# Redesigning a helical minibinder against a YbjN domain-containing protein

The target is the YbjN domain-containing protein from *Corynebacterium lizhenjunii*; the sequence shown may be one domain of it.

Target sequence: MAKIQEVTIPRLAQACDELGMDYALIAAITDEDGPGAETPAVPEDSCQAEPADTARTVLQTGLPHLSIYCDLQEGTLSAFATWEGRLPATAEDEVAALLGDLNWDFIAPTLSYSLQEAPGPRAQEEIVISANRAMGVAEGLSMQQLRGFLDSAFDSFTQVFEYIAQALPAAVTWENNNA

Starting binder, 69 residues: QPKYFTAEIIRRFASNPEIMERFGEAWKDSFEDGVDYLQEVFGEEVDRKELLRNANVFLQIYKQYKQYQ

Predicted starting complex, target first:
């Protein structure tokens, strides 16, 4: 059970299966940033046509109001979550202070924000908040270690964004009461 | 010329343990205190908004410095 093996996308998919998480395997564009800008629907299984040989495969999964992407590059496994919430650019000082305090208080995840233009001819910048966990995997991982990393990362994303939603209620773009 | 000094400012921060220790003490109290300290040290070279937008970079450098000790 503790056999150390190379970390690969198929092994990430296996770990998701063992955690009971739905996932999709998606193509990333050839730049190194990954597919964080788009949030495709979470499919049932890993049945996607591979695009060009230069594309790399990224595992996409989700939690409520979170799009999560797991990527392997250069011996690093990263889990990156993009949050559904949005804020106007005028809230930047408040967002920066909240994320700064959270980044001080917690070892992981690392929180960041970016300004993105909303679609439209008079697009205004909006704040998008994201979280990241990463580890070096050049030496390989056992399946137990791989599941442990994913489980810990997903729990930390859920906890931190639930806190952020309470601290920044104006960022909540969904209706909590219509469940 | 202020926009082109960011990499140099980060190098100066990362090479100065006394600045990093004071930064950590300030940020421990609040994010605003951390940014205020960076402005005290680098404010003639970079305006506060740019320090605010890059504050997490300084925090990550500080955390690596403390981890290495």
């Amino acid at each position: 059970m503790a056999k150390i093996q190379e970390v690969t996308i198929p092994r990430l998919a296996q770990a998701c299966d063992e955690l009971g998480m739905d996932y999709a395997l998606i193509a990333a564009i050839t730049d190194e940033d990954g597919p964080g800008a788009e949030t495709p629907a979470v499919p049932e299984d890993s049945c996607q046509a591979e695009p060009a040989d230069t594309a790399r495969t990224v595992l996409q999964t989700g939690l409520p109001h979170l799009s999560i992407y797991c990527d392997l590059q250069e011996g690093t496994l990263s889990a990156f979550a993009t949050w559904e919430g949005r804020l106007p650019a005028t809230a930047e000082d408040e967002v920066a202070a909240l994320l700064g305090d959270l980044n001080w208080d917690f070892i992981a995840p690392t929180l960041s924000y970016s300004l993105q233009e909303a679609p439209g001819p008079r697009a205004q910048e909006e704040i998008v908040i994201s979280a990241n966990r990463a580890m070096g995997v050049a030496e390989g991982l056992s399946m137990q270690q791989l599941r442990g990393f994913l489980d810990s990362a997903f729990d930390s994303f859920t906890q931190v964004f639930e806190y952020i939603a309470q601290a920044l209620p104006a960022a909540v773009t969904w209706e909590n009461n219509n469940a | 010329q202020p926009k082109y000094f960011t990499a140099e400012i980060i190098r100066r921060f990362a090479s100065n343990p006394e600045i990093m220790e004071r930064f950590g003490e300030a940020w421990k109290d609040s994010f605003e205190d951390g940014v205020d300290y960076l402005q005290e040290v680098f404010g003639e070279e970079v305006d506060r908004k740019e320090l605010l937008r890059n504050a997490n970079v300084f925090l990550q450098i500080y955390k690596q410095y403390k981890q290495y000790q």

Every structure and every binding outcome described here was computed, not measured.

1. The W27->Y variant showed far better predicted binding than the starting design, and it became the parent. Position 27 lies in helix 2 of the binder. W27 had hydrogen-bonded through its side chain to the backbone of the target's G100 and had packed against G100 and W104. Y27 kept every one of those contacts: it is also aromatic and also able to hydrogen-bond. The contact pattern therefore does not account for so large a gain. One possible reason is that the smaller tyrosine ring fitted the space beside G100 with less strain.

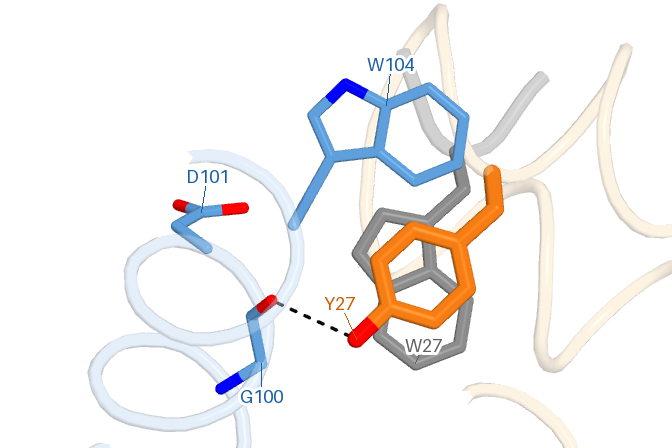
Close-up of W27->Y, with the old side chain in gray, the new one in orange and the target's G100, D101 and W104 in blue. Only one of the repeated predictions is pictured each time, with dashes for its possible hydrogen bonds; the text counts only contacts that most of the models share.

2. With L52->E, the binder was predicted to associate with the target far less readily than the parent, so L52 was kept. This residue sits in helix 4 of the binder, where the leucine packed against E92 and A96 of the target. The glutamate could not be placed with confidence, so its own contacts are unknown. The likely reason for the loss is charge: the mutation replaced a nonpolar side chain with a negative one in a spot bordered by the target's acidic E92 and D93.

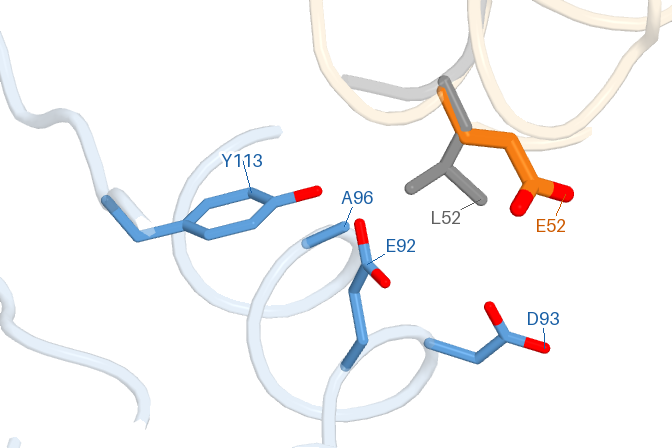
Close-up of L52->E, laid onto the parent's pose, with the target's E92, D93, A96 and Y113.

3. R53->Y yielded a binder that, compared to the parent, was predicted to grip the target far less firmly, and it was not carried forward. R53, next to L52 in helix 4, had packed against the target's E92 and formed a salt bridge with it. Y53 turned to a different partner, packing on the target's Y113, while the binder's L52 lost its contact with E92. Tyrosine carries no positive charge, so it could not replace the salt bridge, and the new aromatic contact apparently did not make up for that.

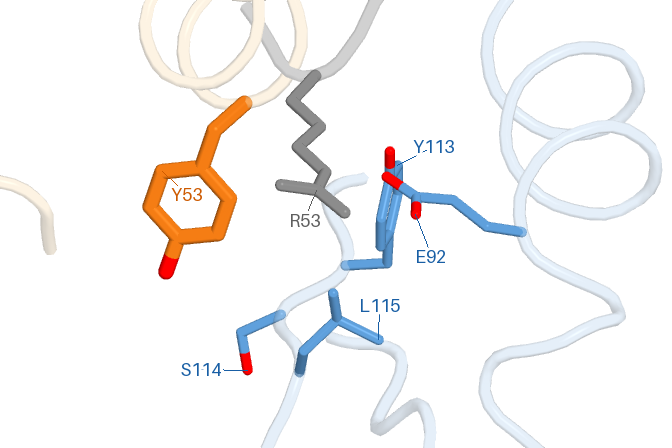
Close-up of R53->Y, with the target's E92, Y113, S114 and L115.

4. The L59->M variant showed poorer predicted binding than the parent, a plain loss though not a large one, and L59 stayed. This helix 4 leucine packed against the target's N103 and W104, and methionine packed against the same two residues. The differences lay elsewhere in the binder. R53 gained a contact with the target's Y113 and N56 gained one with S112, but L52 lost its contact with E92 and N56 lost its hydrogen bond to N103. Methionine is nonpolar like leucine but more flexible, which may have made for a less settled fit; the contacts at position 59 itself do not show why binding weakened.

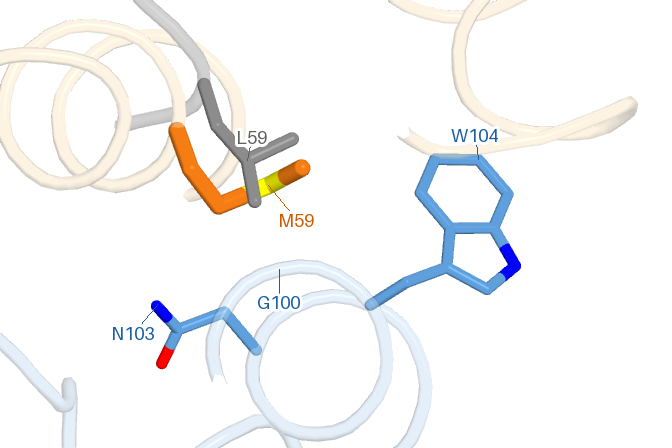
Close-up of L59->M, with the target's G100, N103 and W104.

5. With A7->P, the binder was predicted to associate with the target more readily than the parent, and this variant became the new parent, carrying W27->Y and A7->P together. Position 7 lies in helix 1, close to the start of the binder chain, and neither alanine nor proline made any steady contact with the target. The interface contacts thus offer no explanation. Proline restricts the backbone, so any benefit may have come through the binder's own shape, but that is only an inference.

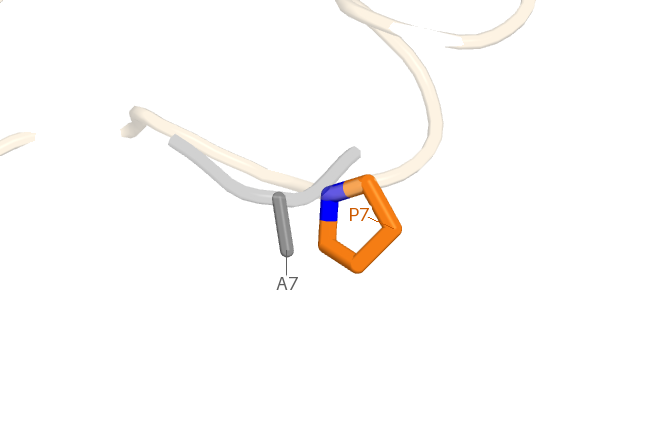
Close-up of A7->P in helix 1 of the binder, where no target residue is close enough to be drawn.

6. N56->V yielded a binder that, compared to the parent, was predicted to grip the target far less firmly, and N56 was retained. In this parent the helix 4 asparagine made only light contact with the target's N103, T110 and L111. The valine's position could not be modelled confidently, so no contacts can be assigned to it. Valine's side chain is nonpolar and cannot hydrogen-bond, which probably suits this spot poorly, since N103 and T110 both have polar side chains.

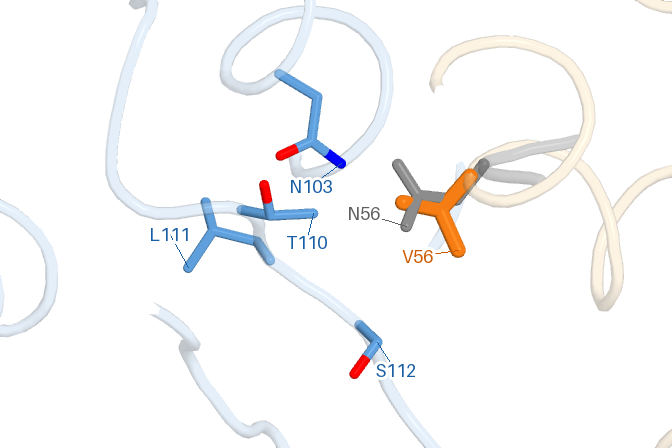
Close-up of N56->V, with the target's N103, T110, L111 and S112.

7. The Y27->I + L59->N variant showed far poorer predicted binding than the parent, and neither mutation was kept. Before the change, Y27 in helix 2 hydrogen-bonded to the backbone of the target's G100 and packed on G100 and W104, while L59 in helix 4 packed on N103 and W104. Neither new side chain could be placed reliably. Isoleucine has no ring and cannot hydrogen-bond through its side chain, and asparagine puts a polar group where a nonpolar one had met W104, so either mutation could plausibly have done harm. Because they were made together, their shares of the loss cannot be separated.

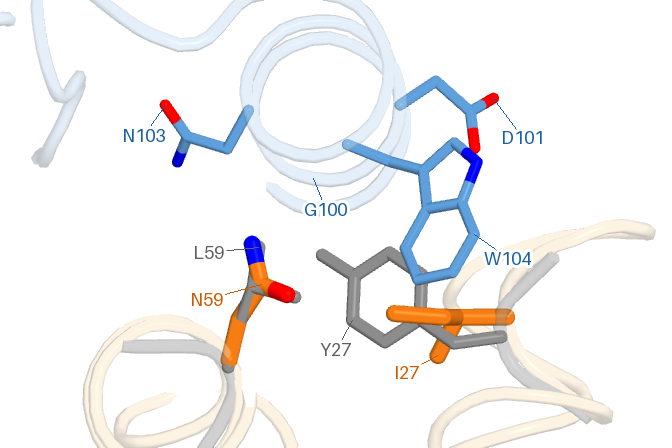
Close-up of Y27->I + L59->N, laid onto the parent's pose, with the target's G100, D101, N103 and W104.

8. With F31->A, the binder was predicted to associate with the target less readily than the parent, and F31 remained in place. This phenylalanine belongs to helix 3 of the binder and packed across the target's A96, A97 and G100. Alanine reached only G100. The probable reason is simple size: the short side chain gave up the nonpolar contact with both target alanines.

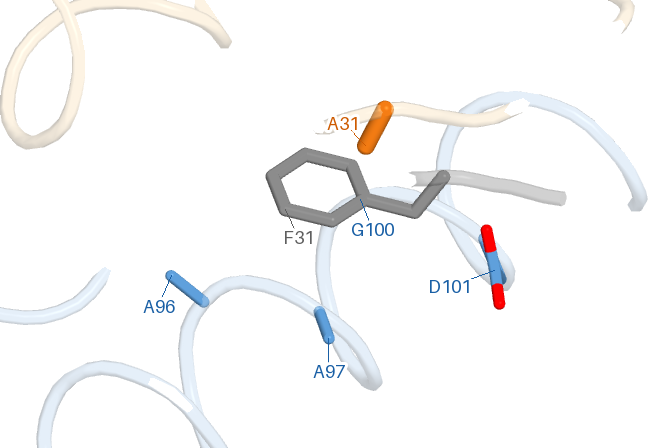
Close-up of F31->A, with the target's A96, A97, G100 and D101.

9. L52->F + Q60->N yielded a binder that, compared to the parent, was predicted to grip the target far less firmly, and both mutations were dropped. Both positions are in helix 4. L52 had packed on the target's A96, and Q60 on T110. The model gave no trustworthy placement for F52 or N60. Phenylalanine is nonpolar like leucine but bulkier, and may have been too large beside A96; asparagine is shorter than glutamine and may have lost its reach to T110. The paired change does not reveal which mattered more.

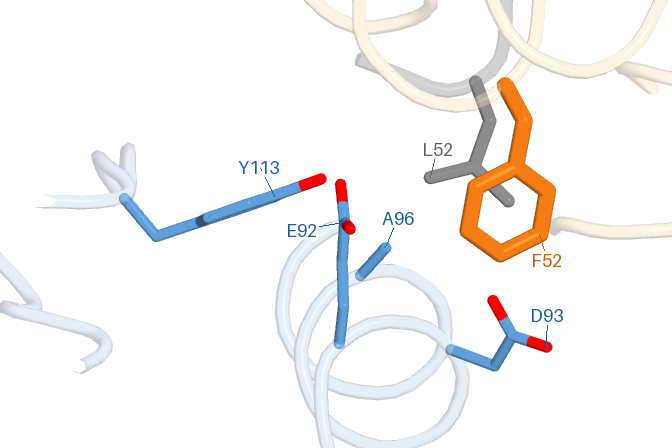
Close-up of L52->F, from the variant that also carried Q60->N, with the target's E92, D93, A96 and Y113.

10. The K28->D + N56->S variant showed better predicted binding than the parent and replaced it, so the parent now carried W27->Y, A7->P, K28->D and N56->S. In helix 2, D28 packed on the target's W104 just as K28 had, despite the reversal of charge. In helix 4, S56 kept the light contact with the target's N103, T110 and L111 and added S112. Q60, also in helix 4, lost its contact with T110. Serine is small and, like asparagine, polar, which may be why it was tolerated at position 56. The contacts do not settle which mutation brought the gain.

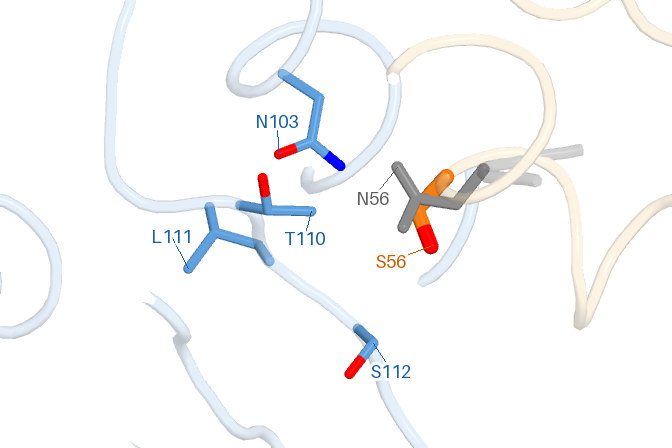
Close-up of N56->S, from the variant that also carried K28->D, with the target's N103, T110, L111 and S112.

11. With L52->K, the binder was predicted to associate with the target less readily than the parent, and L52 stayed once more. K52 still packed on the target's A96 and formed a salt bridge with D93. However, the binder's K49, one helical turn earlier, lost its own salt bridge with that same D93. The new charge pair thus seems to have replaced an existing one rather than added to it, at the cost of a purely nonpolar side chain against A96.

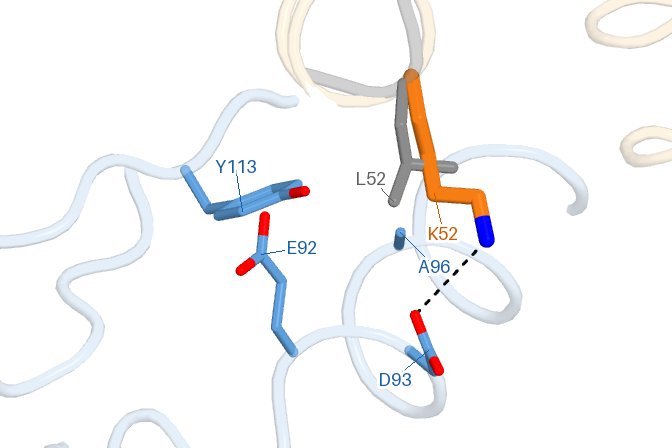
Close-up of L52->K, with the target's E92, D93, A96 and Y113.

12. F31->W yielded a binder that, compared to the parent, was predicted to grip the target far less firmly, and F31 was kept. W31 still packed on the target's A97 and G100 but no longer on A96. Farther along, the binder's R53 lost its packing on E92 and picked up a contact with L115. Tryptophan is larger than phenylalanine, and its bulk was probably hard to fit against this surface of small target residues.

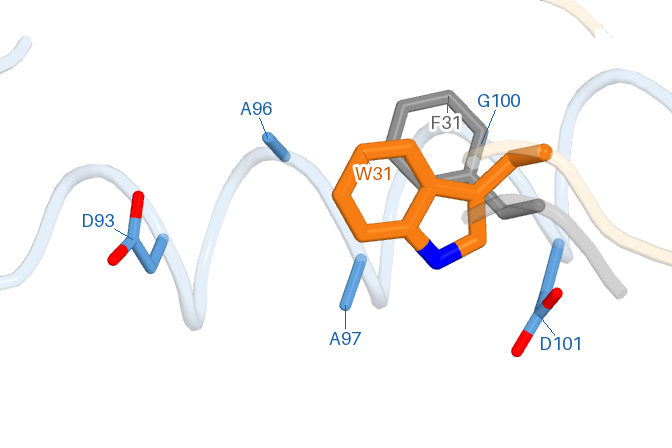
Close-up of F31->W, with the target's D93, A96, A97, G100 and D101.

13. The K63->Y variant showed far poorer predicted binding than the parent, and K63 was retained. This lysine, toward the end of helix 4, hydrogen-bonded through its side chain to the backbone of the target's N103 and F106. The tyrosine could not be placed with confidence. It lacks lysine's long, flexible, charged chain, and so probably could not reproduce both hydrogen bonds.

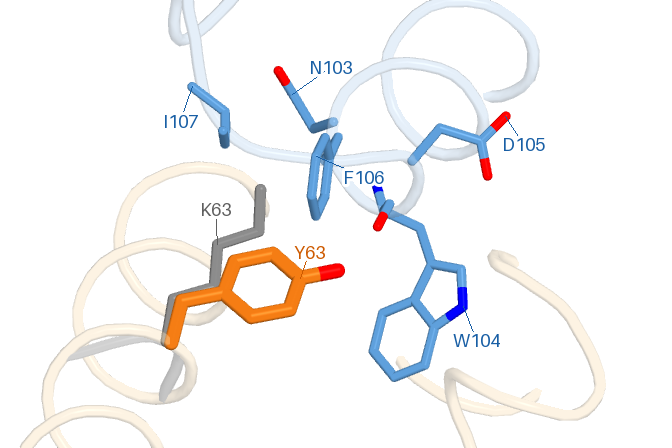
Close-up of K63->Y, laid onto the parent's pose, with the target's N103, W104, D105, F106 and I107.

14. With F31->M + R53->H, the binder was predicted to associate with the target far less readily than the parent, and neither mutation was adopted. F31 had packed on the target's A96, A97 and G100, while R53 had packed on E92 and Y113 and held its salt bridge with E92. The modelled positions of M31 and H53 were too uncertain to read. Methionine lacks an aromatic ring, and histidine is shorter than arginine and often uncharged, so both swaps may have cost something; the pair cannot be untangled.

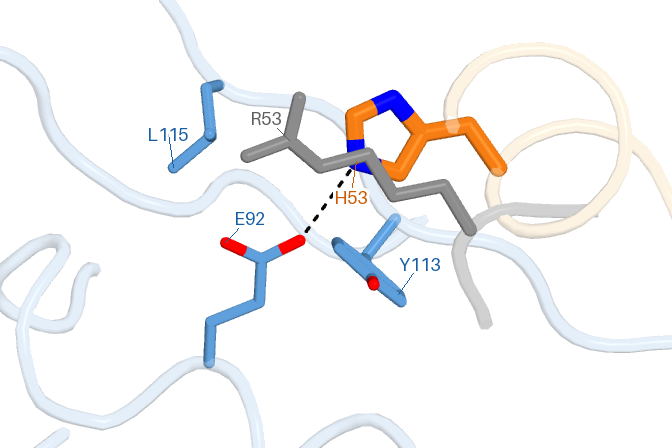
Close-up of R53->H, from the variant that also carried F31->M, with the target's E92, Y113 and L115.

15. E32->L yielded a binder that, compared to the parent, was predicted to grip the target far less firmly, and E32 was kept. Position 32 is in helix 3, beside F31, yet neither glutamate nor leucine made a steady contact with the target. The one recorded change was a regained contact between the binder's Q60 and the target's T110. The contacts therefore leave this large loss unexplained.

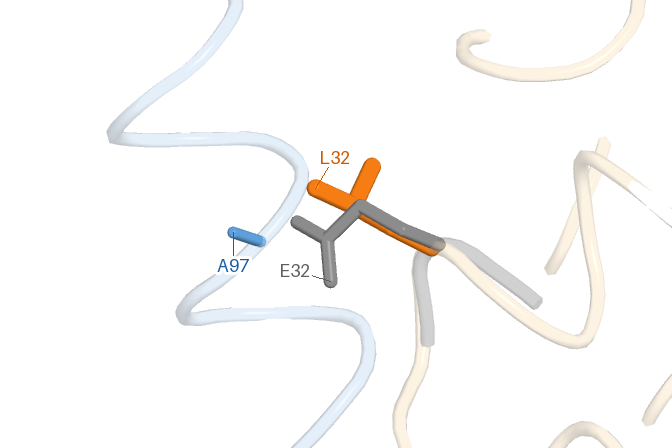
Close-up of E32->L, with the target's A97.

The best design overall was the variant from paragraph 10, with W27->Y, A7->P, K28->D and N56->S. It was predicted to bind far better than the starting design, and its modelled interface was confident.

Final binder: QPKYFTPEIIRRFASNPEIMERFGEAYDDSFEDGVDYLQEVFGEEVDRKELLRNASVFLQIYKQYKQYQ

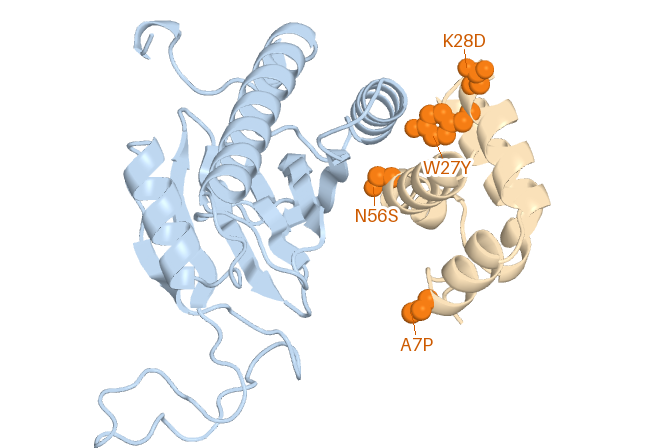
The whole final complex, with the target in pale blue, the binder in pale orange and the side chains that differ from the start as orange spheres.

Taken together, the predictions favor a binder that meets a helical stretch of this target, from E92 to W104, with nonpolar side chains in the middle and positive charges where the target is acidic. At position 27, an aromatic side chain that can hydrogen-bond to the backbone of G100 and pack on W104 is preferred, tyrosine well above tryptophan. Position 31 favors phenylalanine: alanine was too small, tryptophan fared much worse, and methionine failed in company with another mutation. Position 52 favors leucine against A96, since both charged replacements weakened predicted binding, the negative one far more, and phenylalanine did no better in a paired change. Position 59 also favors leucine beside N103 and W104; even the similar methionine cost something.

Among the charged positions, arginine at 53 is favored for its pairing with E92, and lysine at 63 for its hydrogen bonds to the backbone of N103 and F106. K49, which pairs with D93, and Y62, which packs on W104, were never varied, so their importance is only suggested by their contacts. Position 56 appears to prefer a polar side chain: valine was strongly disfavored, while serine was accepted alongside K28->D, a pairing that leaves the value of each uncertain.

What the predictions advise against is negative charge near E92 and D93, extra bulk against A96, A97 and G100, and the loss of the side chains that reach E92 or the backbone around N103. A7->P and E32->L add a caution: residues without steady target contacts can still shift the predicted outcome, in either direction, for reasons the interface does not show.